# Shaping an antibody Fv against a bacterial nucleotidyltransferase domain protein

The starting design is an antibody Fv whose loops rest against a mostly helical face of a bacterial nucleotidyltransferase domain protein. All structures here come from models, and the effects on binding are predicted from them rather than measured.

Target: MNAAMRDRQDIVNKIKESLVKVYNPSSIYIFVSYAWGTPDEDSDLDFAVIVPDSDLTMAERIRLSYKDLWGIGIPTDILVYTESEIQERLQYKSSLQYKIIHEGSKIYEAA

Starting design: VH: QVQLQQSGPELVKPGASVKMSCKASGYRFVVYYIGWVKQRTGQGLEWIGEILAYNGRTYYNEKFKDKATLTADKSSNTAYMQLSSLTSEDSAVYFCARSVFTDGFFFDYWGQGTTVTVSS VL: DIELTQSPASLSASVGETVTITCRASGNINGDLAWYQQKQGKSPQLLVYKASNLADGVPSRFSGSGSGTQYSLKINSLQPEDFGSYYCQHFSSSLEFTFGGGTKLEIK

This is the structural model for those sequences.
Amino acid sequence: MNAAMRDRQDIVNKIKESLVKVYNPSSIYIFVSYAWGTPDEDSDLDFAVIVPDSDLTMAERIRLSYKDLWGIGIPTDILVYTESEIQERLQYKSSLQYKIIHEGSKIYEAA
Amino acid sequence: QVQLQQSGPELVKPGASVKMSCKASGYRFVVYYIGWVKQRTGQGLEWIGEILAYNGRTYYNEKFKDKATLTADKSSNTAYMQLSSLTSEDSAVYFCARSVFTDGFFFDYWGQGTTVTVSS
Amino acid sequence: DIELTQSPASLSASVGETVTITCRASGNINGDLAWYQQKQGKSPQLLVYKASNLADGVPSRFSGSGSGTQYSLKINSLQPEDFGSYYCQHFSSSLEFTFGGGTKLEIK
């Protein structure tokens, strides 16, 4: 593993740890929203955080982690879904949620 | 109509603890950090730390990590700061303020301040 | 970590004068700087965010400027209500807020 790939893995782990502390999620996925081609070290990082439930809007959920993500210094986009929101959308193969679950990488799962 | 209403002044003995409150209204409390700022008489502003009411996540200025404890109660829209092991250096006005992170990083609304006087 | 140095520490001026207060950062802060006004016995109030954006309700005689490590707050045609203390503030990637030491603006 070259130095650039190790640095990216360390950053992904740091983001994951922060998201777990902020959201206490069921699971977290990493994915690449652009074209779903071959990601490289310059690609933006996209995370999908799945929580058991929430009474917040998506915009409100995302705002909760702004301070933590600022400190990491890598362009990062997150989405925060409830389990029911994900389950509803998994029936549609063209949905972003389907692609996240089936083409993304699960990097965290709660015990 | 955003308002941060702080608890009244405190006169306390050295070595004691004090807990002050900051009650928020006019916005959705749980999704904003509440920061705390110290100002001694005739002195500048020092950031103590901040708390996110959603999950209790805190950040502290290293100088204050063993002095201040931040908590929040979602059901009452109230943030709290406890100061421990009080000395005369803790005599100050303490402000709470709402943090903004979406277009810069600053405090847009401030409480009126809580005066703490530590006297022997 | 970033330190902010304000100058001058105090300043006397007359109503109608124009004054400039400076804030120097110990490293590049890329325009992420806020200014606050604090009148005697009151809470701070936001004047400027992101170096040059006026907060809502702030009179247009206030303006902020700067880039890199050097920032200024300019007050044109001082009014009686402008006297008080002024603070700059930055938020660093170490997740800490830092205030400048302040500038006290007094009536001459």

H: and L: mark the binder's heavy and light chains, each numbered sequentially; residues without a prefix belong to the target.

The heavy chain makes most of the contact. Its first two loops, CDR-H1 and CDR-H2, cover the target's L56 and L64, and CDR-H2 also reaches K21 and V22. CDR-H3 and the light chain's CDR-L3 meet at W70, while side chains from both chains surround K67. Each step mutates the current lead, meaning the best design so far.

## Around K67 and the target's leucine pair

Step 1 pairs H:F101V with L:S92Y. H:F101 lies against Y66 and K67, while L:S92 only grazes W70. Is this variant expected to keep, gain or lose binding?

Result: It is predicted to keep about the same binding, and the current lead stays. The valine still touches Y66 but not K67, and the tyrosine finds no lasting partner. A full ring at H:101 therefore seems dispensable in this setting.

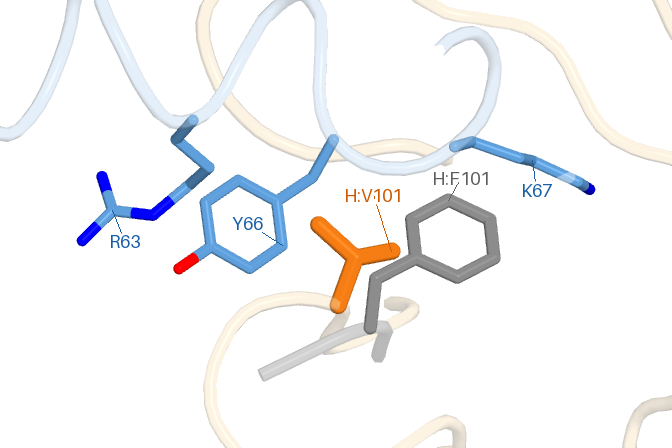
H:F101V is shown with the old side chain in gray, the new one in orange, and the target's R63, Y66 and K67 in blue. Here and below, any dashes link polar atoms that lie close in one sampled model; some don't hold up in repeat predictions, and the text doesn't count them.

Step 2 makes H:V31I and L:L95G. H:V31 rests on L56 and L64, and L:L95 on K67 and W70. How does the pair look for binding?

Result: Poor; predicted binding deteriorates. The variant cannot be placed reliably, so its contacts are unknown. Glycine may leave a gap beside W70, or isoleucine may crowd the leucines.

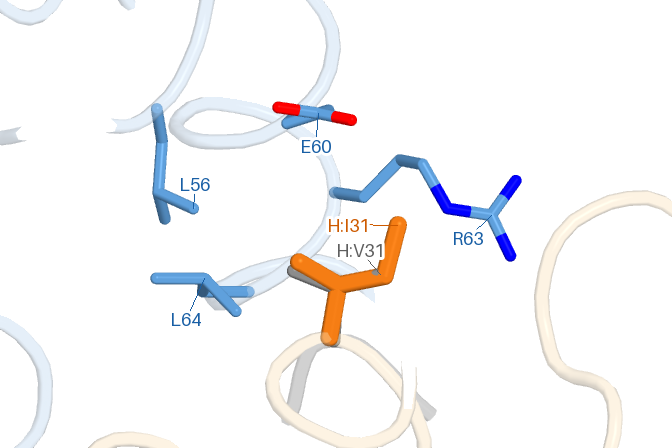
H:V31I is shown beside the target's L56, E60, R63 and L64.

Step 3 is H:Y54N, replacing a CDR-H2 ring that covers L56 and L64. True or false: the variant is predicted to bind less tightly than the current lead.

Result: True, it is predicted to bind far less tightly. No dependable pose emerges, but the effect belongs to this mutation alone. A small polar amide is probably a poor substitute for a broad ring over two hydrophobic side chains.

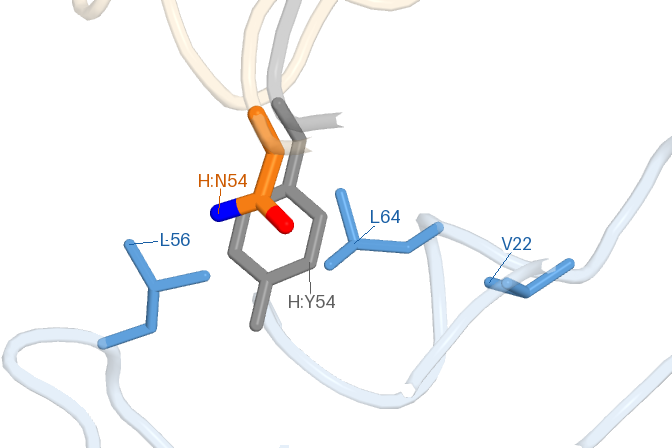
H:Y54N is shown with the target's V22, L56 and L64.

Step 4 combines H:Y54I, at that same ring, with H:N55T. H:N55 forms a hydrogen bond to the backbone of V22. What consequence would you predict for target engagement?

Result: Weaker engagement is predicted, with the pose uncertain. Hydrophobic character alone may not replace the tyrosine's shape, although threonine could also disturb the backbone bond.

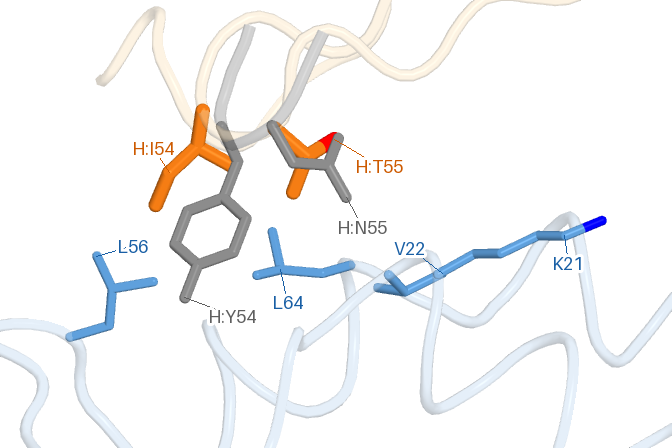
H:Y54I and H:N55T are shown near the target's K21, V22, L56 and L64.

Step 5 brings together H:R28S, H:F101R and L:F91Y. H:R28 lies against E60, forms a salt bridge with it and hydrogen-bonds to the D55 backbone. H:F101 contacts Y66 and K67, and L:F91 contacts K67 and W70. Any binding penalty?

Result: Yes, a large predicted penalty, and no trustworthy pose. One plausible cause is a new positive charge beside K67, but the mutations cannot be judged separately.

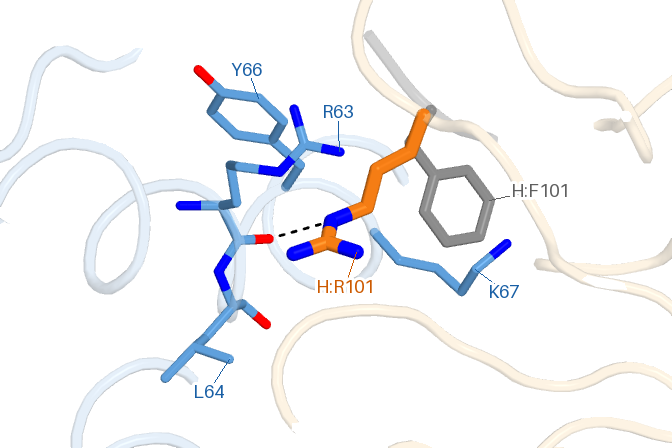
H:F101R is shown among the target's R63, L64, Y66 and K67.

## The heavy-chain loops facing K21, E60 and D68

Step 6 is H:R57L. This CDR-H2 arginine rests against D68 in a salt bridge, and also sits near the positively charged K21. Is the variant expected to bind worse than the current lead?

Result: No, it is predicted to bind better, and H:R57L is carried forward. Leucine settles against K21, and H:Y59 gains a hydrogen bond to that lysine. Relief of charge repulsion, together with these contacts, apparently outweighs the lost salt bridge. A charged residue has to suit all its neighbours.

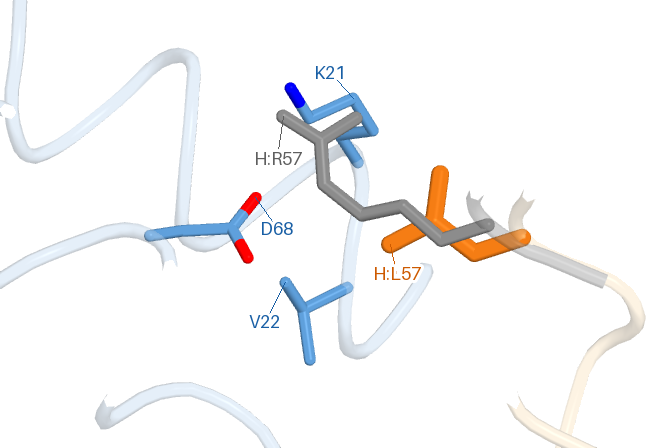
H:R57L is shown with the target's K21, V22 and D68.

Step 7 makes H:Y32R and H:L57F. H:Y32 brushes R63, and the new H:L57 leans on K21. Should we expect binding to be kept, gained or lost?

Result: A large loss is predicted, and the binder's placement is unclear. Arginine might repel R63, or phenylalanine might be too bulky for the space leucine fills.

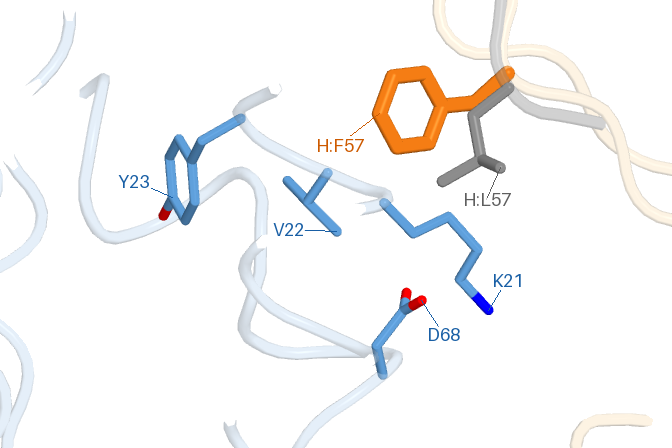
H:L57F, laid onto the earlier design's pose, is shown with the target's K21, V22, Y23 and D68.

Step 8 combines H:R28Y, H:E50T and H:T102V. H:R28 holds E60 and the D55 backbone, H:E50 forms a salt bridge with K67, and H:T102 touches R63. How does this set look for binding?

Result: Very poor; predicted binding falls sharply. There is no reliable structure to inspect, but removing the charged partners of both E60 and K67 is a reasonable suspect.

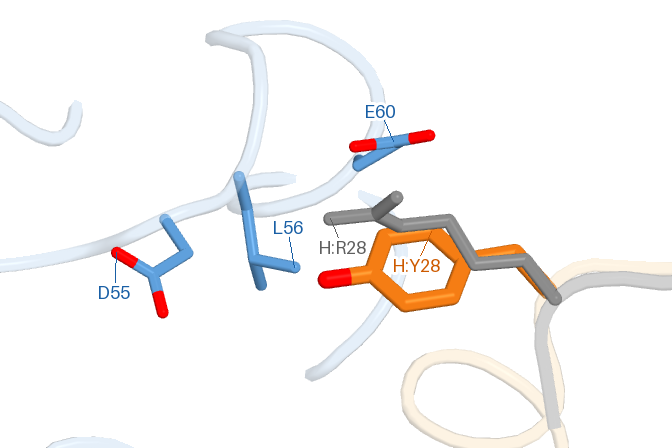
H:R28Y is shown beside the target's D55, L56 and E60.

Step 9 makes H:E50Q and H:Y59Q. The glutamate pairs with K67, and the tyrosine hydrogen-bonds to K21 and D68. True or false: this variant is predicted to bind less tightly than the current lead.

Result: True, its computed binding is weaker. H:Q50 hardly reaches K67, while H:Q59 hydrogen-bonds to K67 and D68. New hydrogen bonds also link H:Y33 to K67 and H:N55 to the K21 backbone, but H:F101 loses its packing against Y66, as does L:L95 against K67. Neutral hydrogen bonds seem not to repay the lost salt bridge and packing.

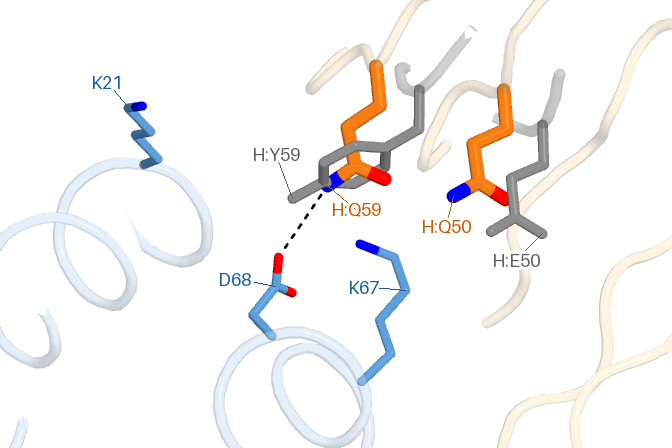
H:Y59Q and H:E50Q are shown with the target's K21, K67 and D68.

Step 10 introduces H:V31Y, H:S99V and L:F91Y. H:V31 sits among L56, E60 and L64, H:S99 has no persistent target contact, and L:F91 meets K67 and W70. What do you predict for engagement?

Result: Much weaker engagement is expected, with no settled pose. Tyrosine may overfill the valine's site. However, L:F91Y also appears in step 5, so it is a suspect too.

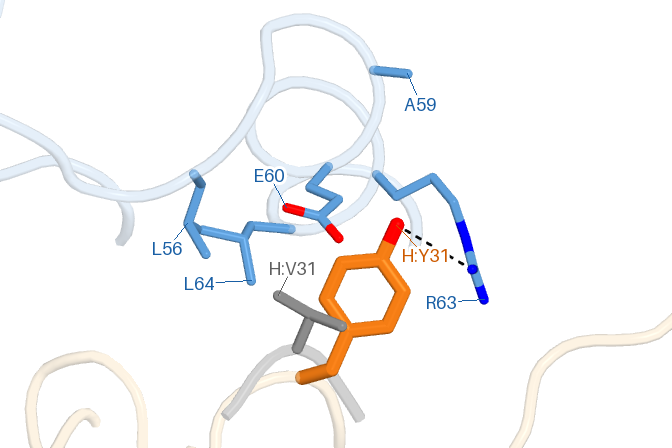
H:V31Y is shown among the target's L56, A59, E60, R63 and L64.

Step 11 is H:R28N alone, replacing the arginine that engages E60 and the D55 backbone. Any binding penalty?

Result: None is predicted, and no bonus either, so the current lead stays. Asparagine hydrogen-bonds to E60, which suggests that a neutral polar partner is enough here.

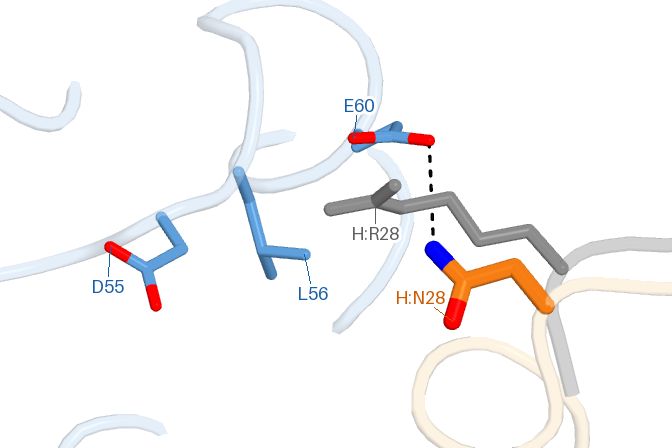
H:R28N is shown with the target's D55, L56 and E60.

Step 12 combines H:R28N with H:T102S and L:F91I. In the current lead, H:R28 still engages E60 and D55, H:T102 rests on R63, and L:F91 on K67 and W70. Is this variant expected to be the worse binder?

Result: No, its predicted binding is better, and all three mutations are carried forward. H:N28 hydrogen-bonds to E60, H:S102 makes no lasting contact, and L:I91 keeps only W70. Meanwhile H:V31 gains packing against R63, H:F101 against W70 and H:F105 against K67. Since H:R28N alone changes little, the smaller side chains at the other two sites may let their neighbours settle closer, though neither is tested alone.

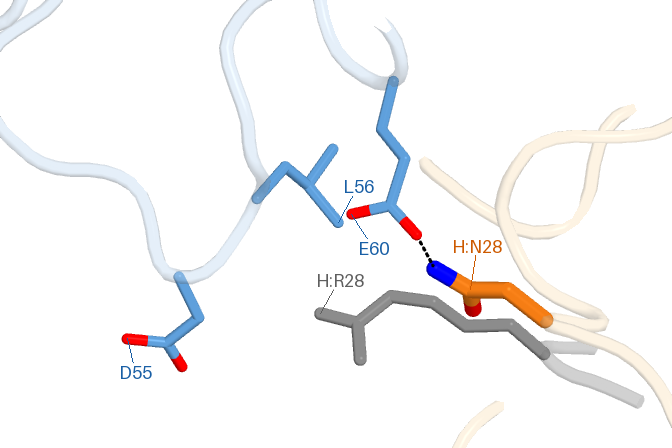
H:R28N is shown facing the target's D55, L56 and E60.

## From the W70 patch to the V22 backbone

Step 13 pairs H:V30F with L:F97D. H:V30 only skims L56 and L64, and L:F97 skims K67. Is the variant likely to keep, gain or lose binding?

Result: It is predicted to lose a great deal. H:F30 reaches L56, but L:D97 finds no stable target partner. Packing of H:V31 against R63 and of H:E50 against K67 disappears, as does the bond from H:Y59 to K21. The light-chain phenylalanine may support the loops from beneath, a job poorly suited to aspartate, or the new heavy-chain ring may shift the fit.

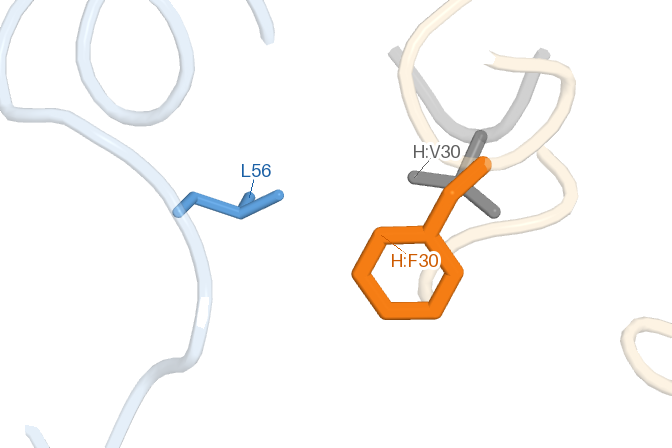
H:V30F is shown beside the target's L56.

Step 14 makes H:F105Y, L:D32N and L:L95V. H:F105 spans Y66, K67 and W70, L:D32 grazes W70, and L:L95 here touches K67 and G71. How do these mutations look for binding?

Result: Poor; modelled binding declines. H:Y105 retains only K67. L:N32 now lies against W70, and L:V95 touches K67 and W70, with a backbone hydrogen bond to K67. The ring's lost contact with Y66 and W70 may outweigh these gains.

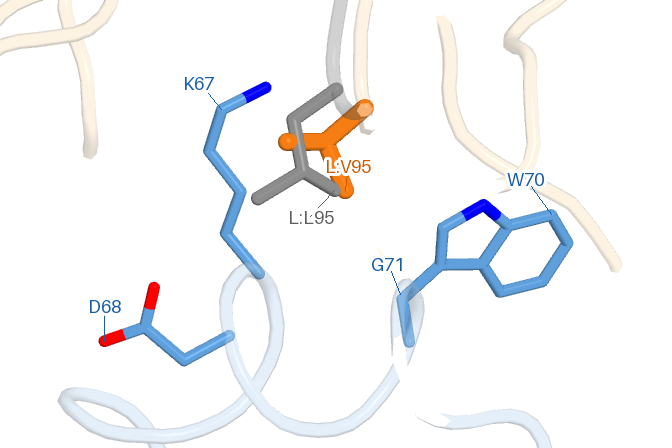
L:L95V is shown with the target's K67, D68, W70 and G71.

Step 15 combines H:N55R and H:S99D. H:N55 hydrogen-bonds to the V22 backbone, while H:S99 in CDR-H3 has no regular target partner. True or false: the variant is predicted to bind less tightly than the current lead.

Result: False; it is predicted to bind more tightly, and both mutations are carried forward. Arginine hydrogen-bonds to the backbones of K21 and V22 and lies along Y23 and N24, while H:L57 gains contact with V22. Aspartate adds a salt bridge to K67; H:E50 keeps its own but loses its packing there. Either mutation could drive the gain, since arginine suits the exposed carbonyls at a helix end and aspartate complements lysine.

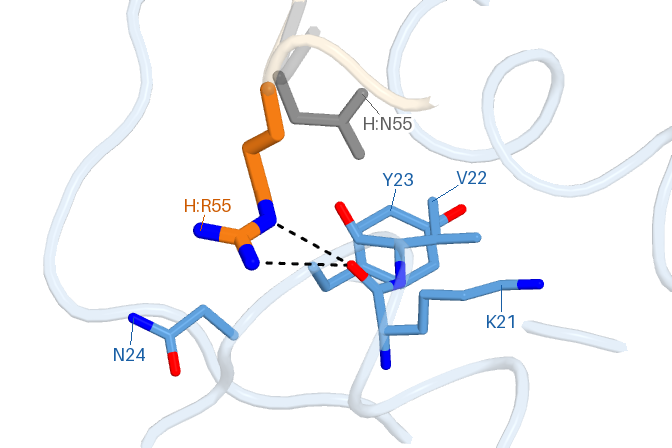
H:N55R is shown alongside the target's K21, V22, Y23 and N24.

Step 16 is L:D32N alone, at a CDR-L1 position in faint contact with W70. What consequence do you predict for engagement?

Result: Essentially no change is predicted, and the mutation is not kept. Asparagine also just brushes W70, so the charge seems unimportant. This hints that the loss in step 14 comes from the other mutations, although the current lead has since changed.

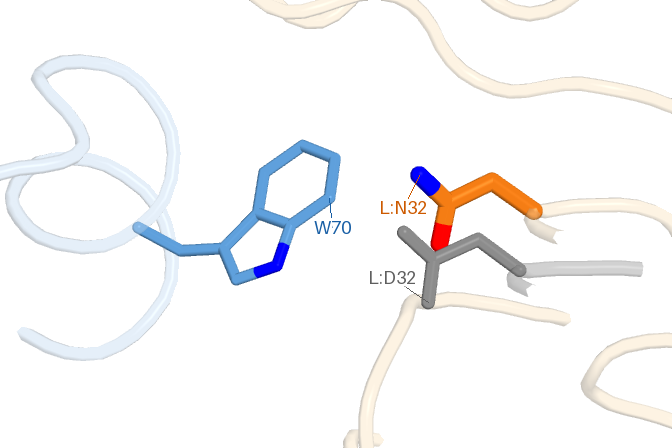
L:D32N is shown next to the target's W70.

Step 17 is L:L95Y, replacing a leucine that now rests on K67 and W70. Any binding penalty?

Result: Yes, a penalty is predicted. Tyrosine touches K67, D68 and G71 and hydrogen-bonds to the D68 backbone, but gives up W70. Leucine's fit near the tryptophan may be worth more than these additions.

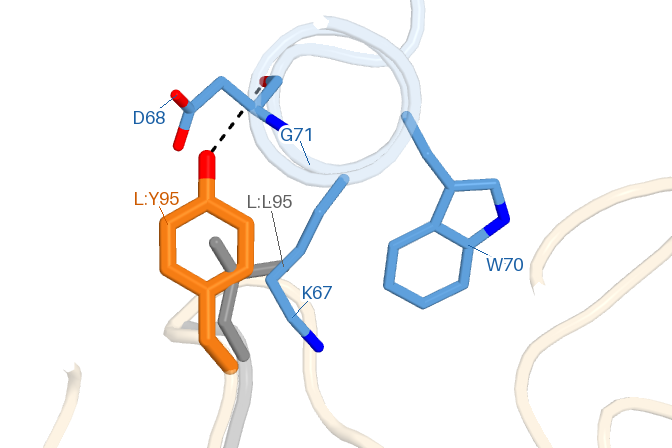
L:L95Y is shown among the target's K67, D68, W70 and G71.

## The whole interface

The best design is the one from step 15, carrying H:R28N, H:N55R, H:R57L, H:S99D, H:T102S and L:F91I. It is predicted to bind far better than the start, with moderate confidence in the modelled interface.

Final design: VH: QVQLQQSGPELVKPGASVKMSCKASGYNFVVYYIGWVKQRTGQGLEWIGEILAYRGLTYYNEKFKDKATLTADKSSNTAYMQLSSLTSEDSAVYFCARDVFSDGFFFDYWGQGTTVTVSS VL: DIELTQSPASLSASVGETVTITCRASGNINGDLAWYQQKQGKSPQLLVYKASNLADGVPSRFSGSGSGTQYSLKINSLQPEDFGSYYCQHISSSLEFTFGGGTKLEIK

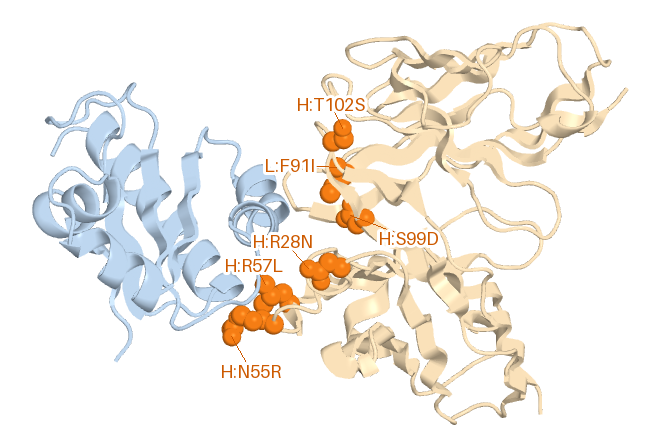
The whole final complex is shown with the target in pale blue, the binder in pale orange and the side chains that differ from the start as orange spheres.

What does this target want from a binder? Around K67, the predictions favor acidic partners at H:50 and H:99, flanked by H:Y33 and H:Y59. Over Y66 and W70 they favor nonpolar cover from H:F101, H:F105 and L:L95. At L56 and L64 they favor the ring of H:Y54, supported by H:L52 and a compact H:V31. Near K21 and V22, the preferred combination is an uncharged leucine at H:57 with an arginine at H:55 that reaches the backbone. For E60, a hydrogen-bonding asparagine at H:28 appears sufficient.

Single mutations argue against asparagine at H:54, arginine at H:57 and tyrosine at L:95. Less certainly, because the mutations come in groups, the predictions also discourage neutralizing H:E50, enlarging H:V31 or H:L57, adding positive charge beside R63 or K67, and placing tyrosine at L:91 or aspartate at L:97.